The target is a lipocalin-like domain-containing protein from Persicobacter.

Target sequence: MNPDGIWNYMEDFGYGKSFGTVEIKSANGIISGIFQLREESEGEAPFEVELKARGKIEDNHLKLQATDYKITKGDPEMDYQLDSWDGQIINDQLIVGEAEDAQGVLGIFTFKREKA

Starting nanobody, numbered sequentially along the chain: QVQLVESGGGLVQAGGSLRLSCAASGSTFNIYAMGWYRQAPGKQRELVAVITSYGMIVYADSVEGRSTISSDNAKNTVYLQLSSLKPEDTAVYYCNALQRKTDEYREYKRYWGQGTQVTVSS

Modelled complex:
């Protein structure tokens, strides 16, 4: 399957959620992604973040590691913890898996194709 | 500690239906995901369906259109309605829950039920 394109992102990490879009591009077996996310957590102000990530597909899993972030709305001095993703490719419209940040916070996420 | 108790498994003819239930009890605050996995003899455990506290619902392709996951959050219970059952659906079905600690890094808890056998005869 070809993961390229724009995906809708949702994540539930227990005390909060994250949602937005991910644009995936692949070249030479390397996958890159740009996440545009809004994060809403109990007891905290919402913020928006852009994440850049790189990774690969291995054994029907999409594995991504965030390499950079930028707070696009909210406190620009926020210390955002970079994520890693391990998603099972269910089909060409759906990827489901677990995300983990550098603090070890675990979330359940989905990528769903934005439009057919 | 959280205990997961499955019910609703059994023997059913092909084309039949079953409703599986999983109730969580004990220290159930901050359970944010519950779902169902299954394992047939000699195979790896597979996702069947998962539902989260913010309403994300996922189905494996093999059960898409033949199953419905739902929850009763007041009872910390998740249900899996299986329909149009096929012999290849024969497996032990396990309830799974994820719980996040409120005040510590790098800690989540994953719980599994004991499993409930579903057997689909041809």

Every structure and every effect on binding here is a computational prediction of the interface, and none is a measurement.

## Mutant 1: Y54S

Y54S is predicted to bind about as well as the incumbent, our best design so far, which at this point is the starting nanobody. Tyr54, in CDR2, lies against the target's Asp12 and Gly16, and its backbone hydrogen-bonds to Asp12. Serine gives up the packing but still makes a hydrogen bond to Asp12, which suggests that the ring is dispensable. We keep the incumbent.

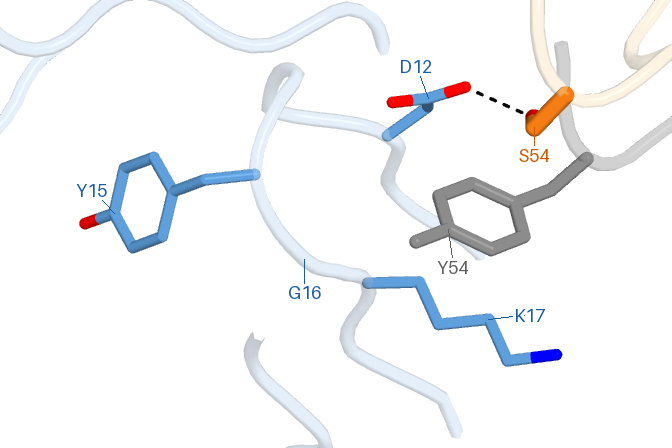
Y54S near target Asp12, Tyr15, Gly16 and Lys17, with the old side chain gray, the new one orange and the target's residues blue. The close-ups each come from a single predicted structure, whose polar contacts are dashed; the text counts only contacts that most of the models share.

## Mutant 2: A33Q/T102N

A33Q/T102N is likely to be very detrimental to binding, and we drop it. Ala33, in CDR1, only grazes the target's Ile108, while Thr102, in CDR3, has no lasting contact. The mutant finds no reliable pose. Glutamine may be too large for the space beside Ile108, but we cannot separate the two mutations.

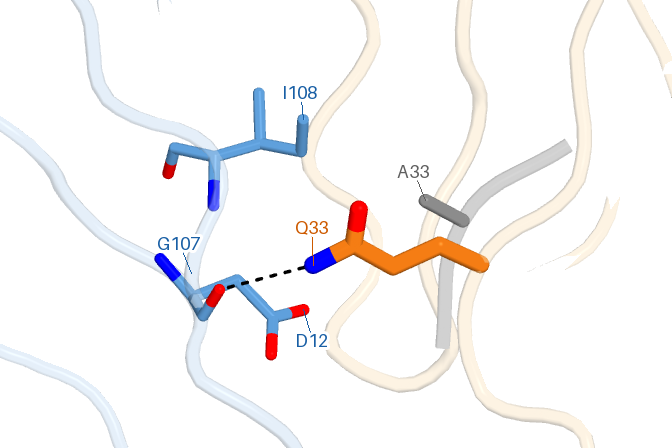
A33Q beside target Asp12, Gly107 and Ile108.

## Mutant 3: Y105F/Y108M

Y105F/Y108M leaves predicted affinity about where it is. Both sites are in CDR3, and position 105 stays off the target with either ring. At 108, tyrosine rests on the target's Leu106, whereas methionine reaches its Tyr15 and Val105. This looks like an even trade of nonpolar contacts, and the incumbent stays.

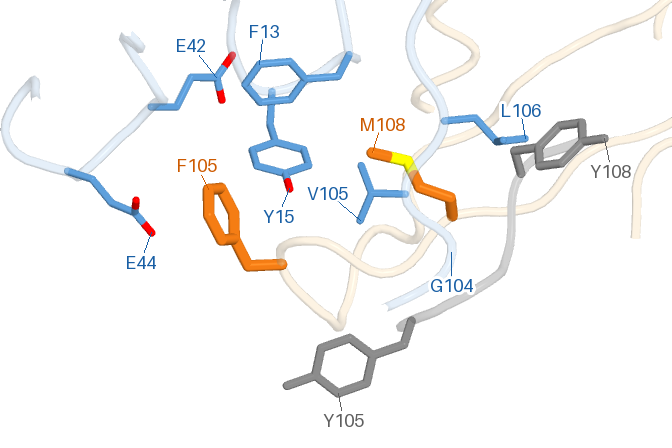
Y105F/Y108M with target Tyr15, Gly104, Val105 and Leu106.

## Mutant 4: K101L

The K101L mutant is expected to associate with the target as readily as the incumbent does. Lys101, in CDR3, just brushes the target's Tyr15, and leucine makes no steady contact. There seems to be little to lose here, and we keep the lysine.

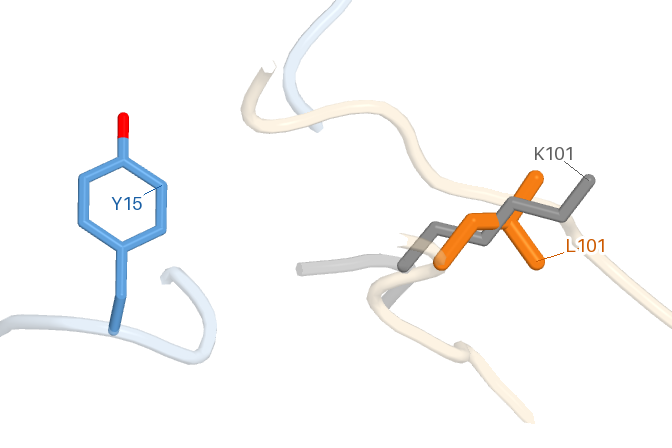
K101L near target Tyr15.

## Mutant 5: Y32N/Y105I

After Y32N/Y105I, the binder likely binds far more loosely, so we set the pair aside. Tyr32, in CDR1, covers the target's Phe13 and Gly14 and hydrogen-bonds to the backbone of its Leu106. Binder Tyr105 has no stable contact. With no dependable pose for the mutant, we can only suspect that small, polar asparagine fails to replace the ring at 32.

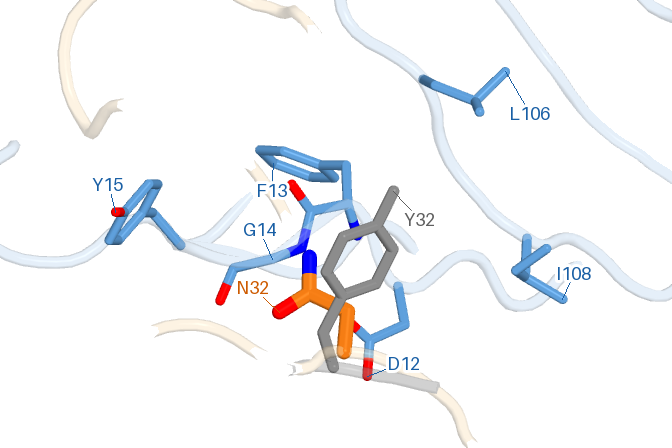
Y32N, laid onto the incumbent's pose, with target Phe13, Gly14 and Leu106.

## Mutant 6: L98V

With L98V present, the binder's hold is predicted to loosen. Leu98, in CDR3, presses against the target's Ile108. Valine is one carbon shorter and hardly reaches the target's Leu106 and Ile108, and binder Thr52 also loses touch with Ile108. This hydrophobic patch apparently needs the longer side chain, so leucine stays.

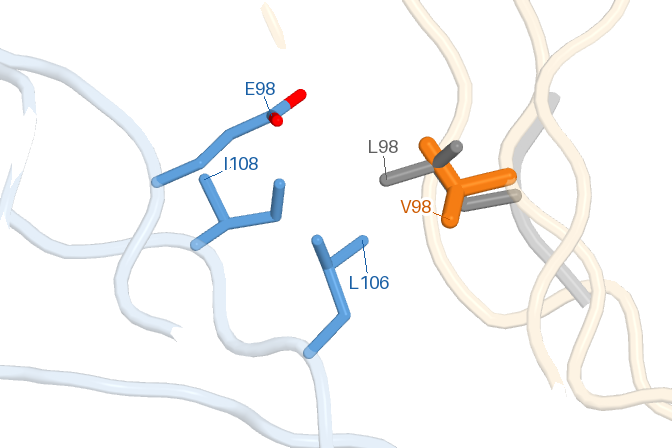
L98V facing target Glu98, Leu106 and Ile108.

## Mutant 7: K101W

K101W produces modelled binding equivalent to the incumbent's. Where lysine skims the target's Tyr15, even the large tryptophan finds no steady partner. Together with the leucine result, this suggests that extra hydrophobic surface at binder position 101 goes unused. We carry nothing forward.

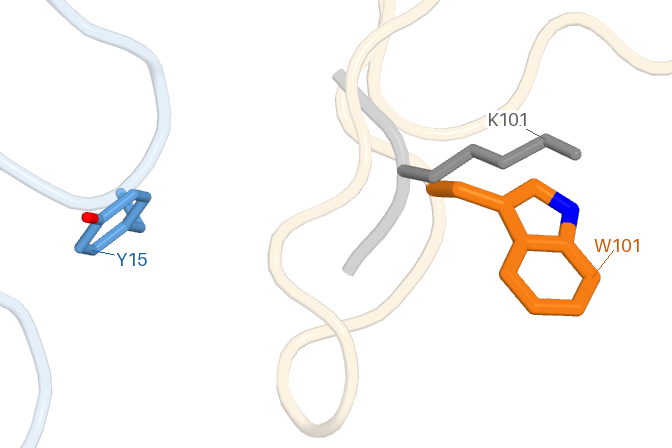
K101W near target Tyr15.

## Mutant 8: Y32F

Y32F is likely neutral for binding. Removing the hydroxyl costs the hydrogen bond to the target's Leu106 backbone, but the ring still covers its Phe13 and Gly14 and now touches Asp12. Binder Tyr54 also picks up target Tyr15 and Glu42, while binder Asp61 leaves target Ile90. We infer that the ring matters more than its hydroxyl, and keep the incumbent.

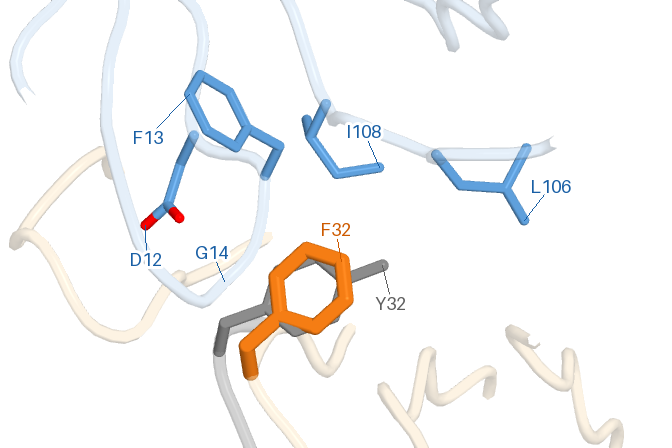
Y32F against target Asp12, Phe13, Gly14 and Leu106.

## Mutant 9: V58L/R100S

V58L/R100S weakens predicted affinity, and we leave it behind. Val58, in CDR2, sits on the target's Val96, and Arg100, in CDR3, lies against its Tyr15. The mutant has no trustworthy pose. Leucine might crowd the first site, or serine might be too short for the second, and we cannot tell which.

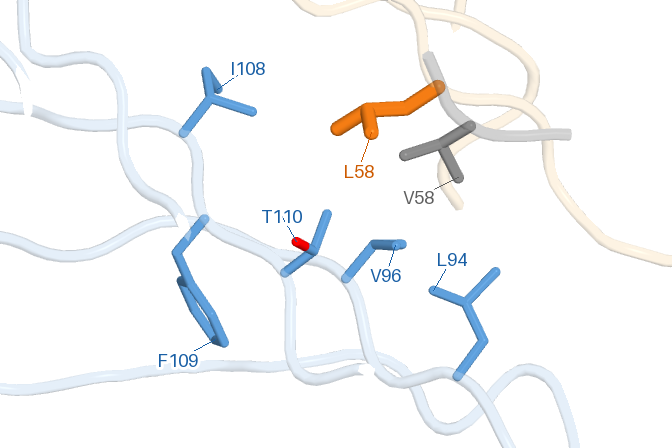
V58L near target Leu94, Val96, Ile108 and Thr110.

## Mutant 10: Y108S

The Y108S mutant is predicted to associate far more readily than the incumbent, and it takes over. Tyrosine simply leans on the target's Leu106. Serine keeps that contact, hydrogen-bonds to the Leu106 backbone, and forms a backbone-to-backbone hydrogen bond with target Gly104. Binder Glu107 and Val50 also settle against target Gly104 and Ile108, respectively.

A plausible reading is that a small polar residue lets CDR3 come close enough to pair with the target's strand. The bulkier tyrosine and methionine make neither hydrogen bond.

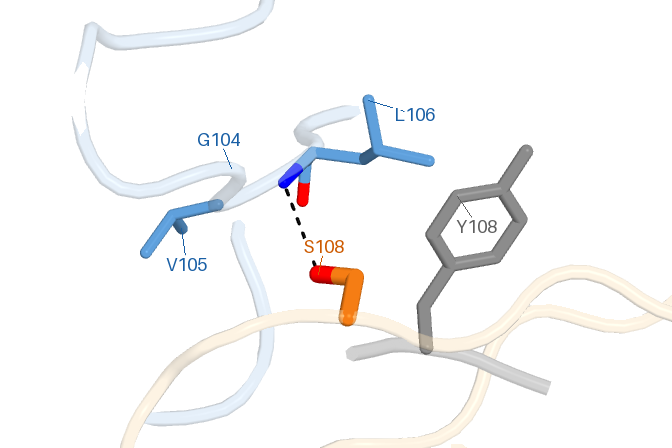
Y108S alongside target Gly104, Val105 and Leu106.

## Mutant 11: T52I

After T52I, the binder likely binds much more loosely than the new incumbent. Thr52, in CDR2, touches the target's Asp12 and Ile108 and hydrogen-bonds to Asp12. Isoleucine preserves the packing but has no hydroxyl, and binder Met56 slips off target Glu11. Placing a nonpolar group against a carboxylate in place of a hydrogen-bond donor is probably the cost. Threonine stays.

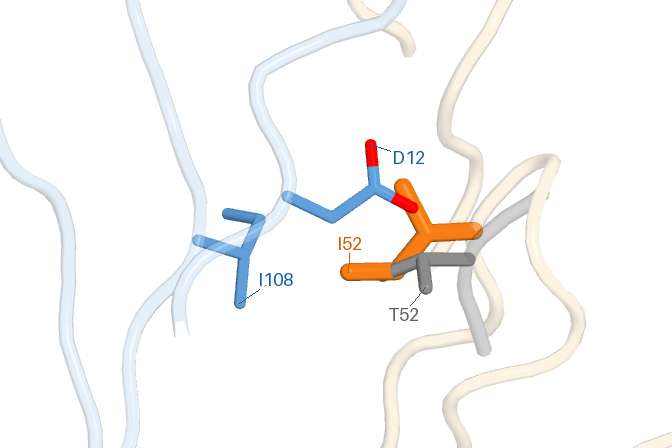
T52I beside target Asp12 and Ile108.

## Mutant 12: R100L

With R100L present, the binder's hold is expected to tighten, and this becomes the incumbent. Arg100 by now has a salt bridge to the target's Glu42 as well as its contact with Tyr15. Leucine keeps only Tyr15, while binder Tyr54 gains a hydrogen bond to Glu42 and binder Glu107 leaves target Gly104. A compact hydrophobic side chain may suit the aromatic ring well enough to outweigh the lost charge pair.

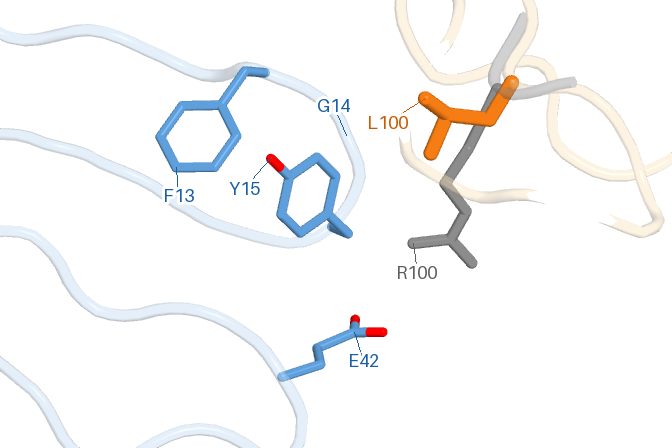
R100L with target Phe13, Gly14, Tyr15 and Glu42.

## Mutant 13: K101R/R110K

K101R/R110K produces tighter predicted binding, and we carry both mutations forward. Position 101 has no steady contact before or after. At 110, also in CDR3, lysine keeps the salt bridge that arginine makes with the target's Glu98. Both swaps conserve charge, the contacts do not explain the gain, and neither mutation can claim it alone.

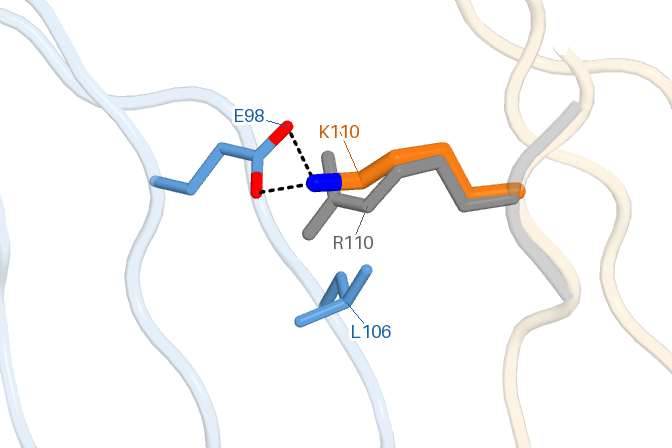
R110K near target Glu98 and Leu106.

## Mutant 14: Y32V

Y32V is likely to harm binding severely, so tyrosine stays. Valine still touches the target's Phe13 and Gly14, but loses the hydrogen bond to its Leu106 backbone. Elsewhere the contacts shift, and binder Arg106 loses a salt bridge to target Glu44. Phenylalanine also lacks the Leu106 bond and is tolerated in an earlier background, so the missing aromatic ring is the likelier cause.

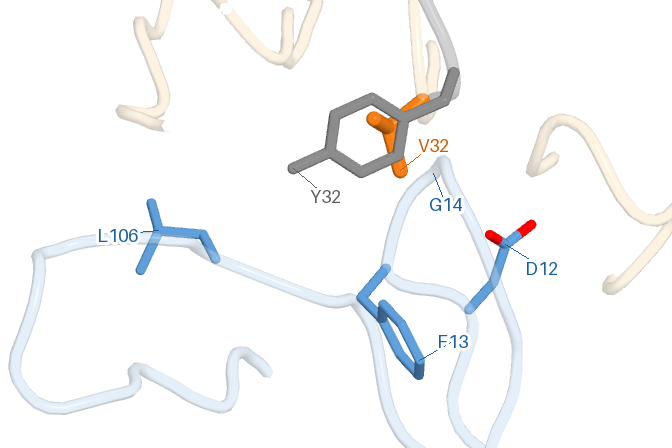
Y32V against target Asp12, Phe13, Gly14 and Leu106.

## Mutant 15: F29S/Y54W

F29S/Y54W sharply weakens predicted affinity, and we discard it. Position 29, in CDR1, stays clear of the target either way. Tryptophan at 54 still touches the target's Asp12, but loses the Gly16 contact and the hydrogen bonds to Asp12 and Glu42. The larger ring may fit poorly, or Phe29 may support the binder's own loop, and this pair cannot distinguish the two.

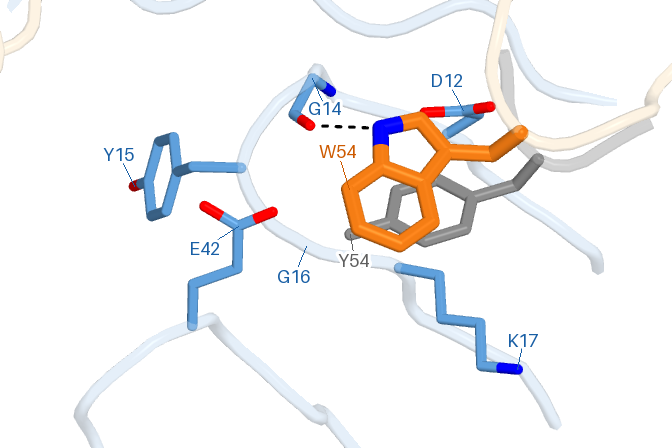
Y54W near target Asp12, Gly16 and Glu42.

## Mutant 16: Y32L/Y54P

The Y32L/Y54P mutant is expected to associate far less readily, and the incumbent stands. Leu32 touches the target's Asp12, Phe13 and Gly14, but has no ring and no bond to its Leu106. Proline at 54 has no backbone NH to donate, and of tyrosine's contacts it keeps only the packing on Asp12. Binder Met56 also leaves target Met10 and Glu11. Either mutation could be responsible.

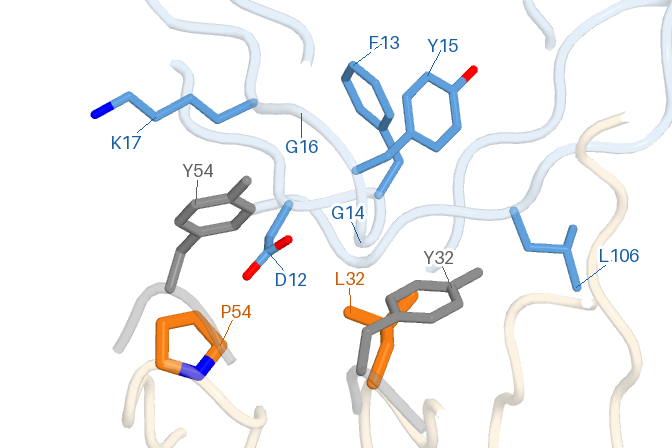
Y32L/Y54P with target Asp12, Phe13, Gly14, Gly16 and Leu106.

## Mutant 17: L98F/S108K

After L98F/S108K, the binder likely binds far more weakly, and we keep neither mutation. Phe98 retains leucine's contacts with the target's Leu106 and Ile108 and adds its Glu98. Lys108 loses everything serine does along target Gly104 to Leu106, and binder Arg106 lets go of target Tyr15 and Glu44. The lost strand pairing is the natural suspect, although crowding by phenylalanine may contribute.

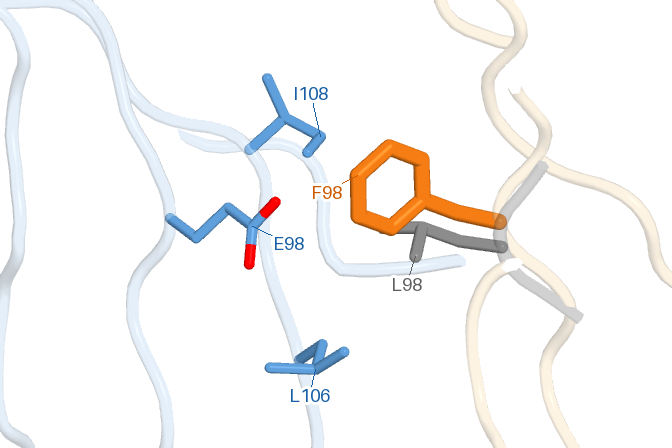
L98F facing target Glu98, Leu106 and Ile108.

## Mutant 18: S53Y/M56V

With S53Y/M56V present, the binder's hold is predicted to loosen, so the incumbent stays. Ser53, in CDR2, hydrogen-bonds to the target's Asp12 through both backbone and side chain, and tyrosine keeps only the backbone bond. Met56 stretches across target Met10, Glu11, Ile108 and Thr110, a surface that the shorter valine scarcely reaches. Both losses plausibly count.

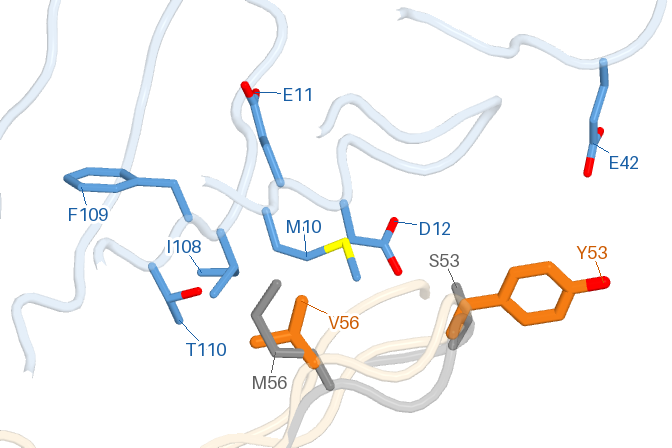
S53Y/M56V with target Met10, Glu11, Asp12, Ile108 and Thr110.

## Mutant 19: Y54S

Y54S, now made in the current incumbent, again produces equivalent predicted binding. Serine hydrogen-bonds to the target's Asp12, while giving up tyrosine's packing on Asp12 and Gly16 and its bond to Glu42. Those extra contacts seem to add little, provided that a hydrogen bond to Asp12 remains. We keep the incumbent.

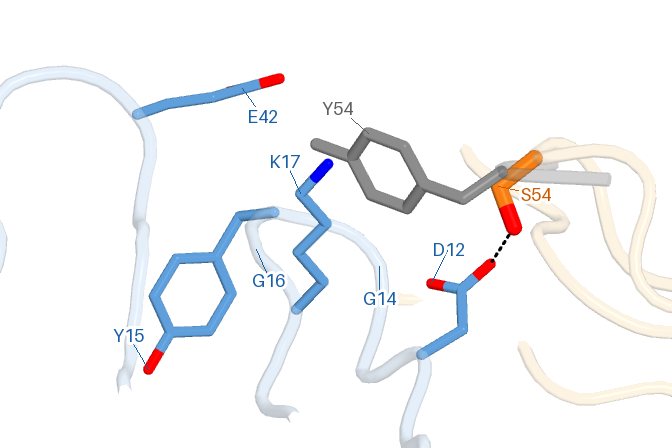
Y54S near target Asp12, Gly16 and Glu42.

## What this target wants

The best design overall carries R100L/K101R/Y108S/R110K. It is predicted to bind far better than the starting nanobody, with a confidently modelled interface.

Final sequence: QVQLVESGGGLVQAGGSLRLSCAASGSTFNIYAMGWYRQAPGKQRELVAVITSYGMIVYADSVEGRSTISSDNAKNTVYLQLSSLKPEDTAVYYCNALQLRTDEYRESKKYWGQGTQVTVSS

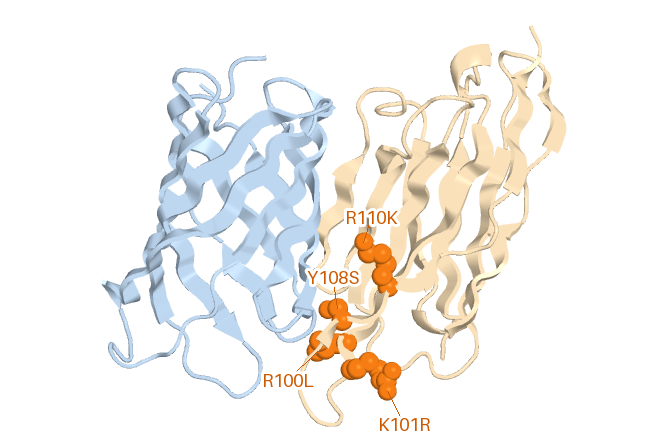
The whole final complex, with the target pale blue, the binder pale orange and the side chains that differ from the start as orange spheres.

The predictions favor hydrogen-bond donors around the target's Asp12, supplied by the binder's Thr52, Ser53 and position 54, where tyrosine or serine serves. They favor an aromatic ring at binder position 32, over the target's Phe13 and Gly14. And they favor serine at binder position 108, paired with the target's backbone from Gly104 to Leu106, which brings the largest predicted gain.

Around these polar and aromatic anchors, the models prefer nonpolar side chains with enough reach: binder Leu98 on target Leu106 and Ile108, Leu100 on target Tyr15, and probably Met56 across target Met10 and Ile108. Binder Val58 rests on target Val96, and Lys110 and Arg106 pair with target Glu98 and Glu44, although no single mutation tests these three.

The predictions argue against replacing the hydroxyl at binder position 52 with a nonpolar group, losing the ring at 32 or shortening Leu98. They also suggest avoiding bulk at 108, and, from paired mutations only, caution with glutamine at 33 and tryptophan or proline at 54. Hydrophobic side chains at 101 bring no predicted benefit.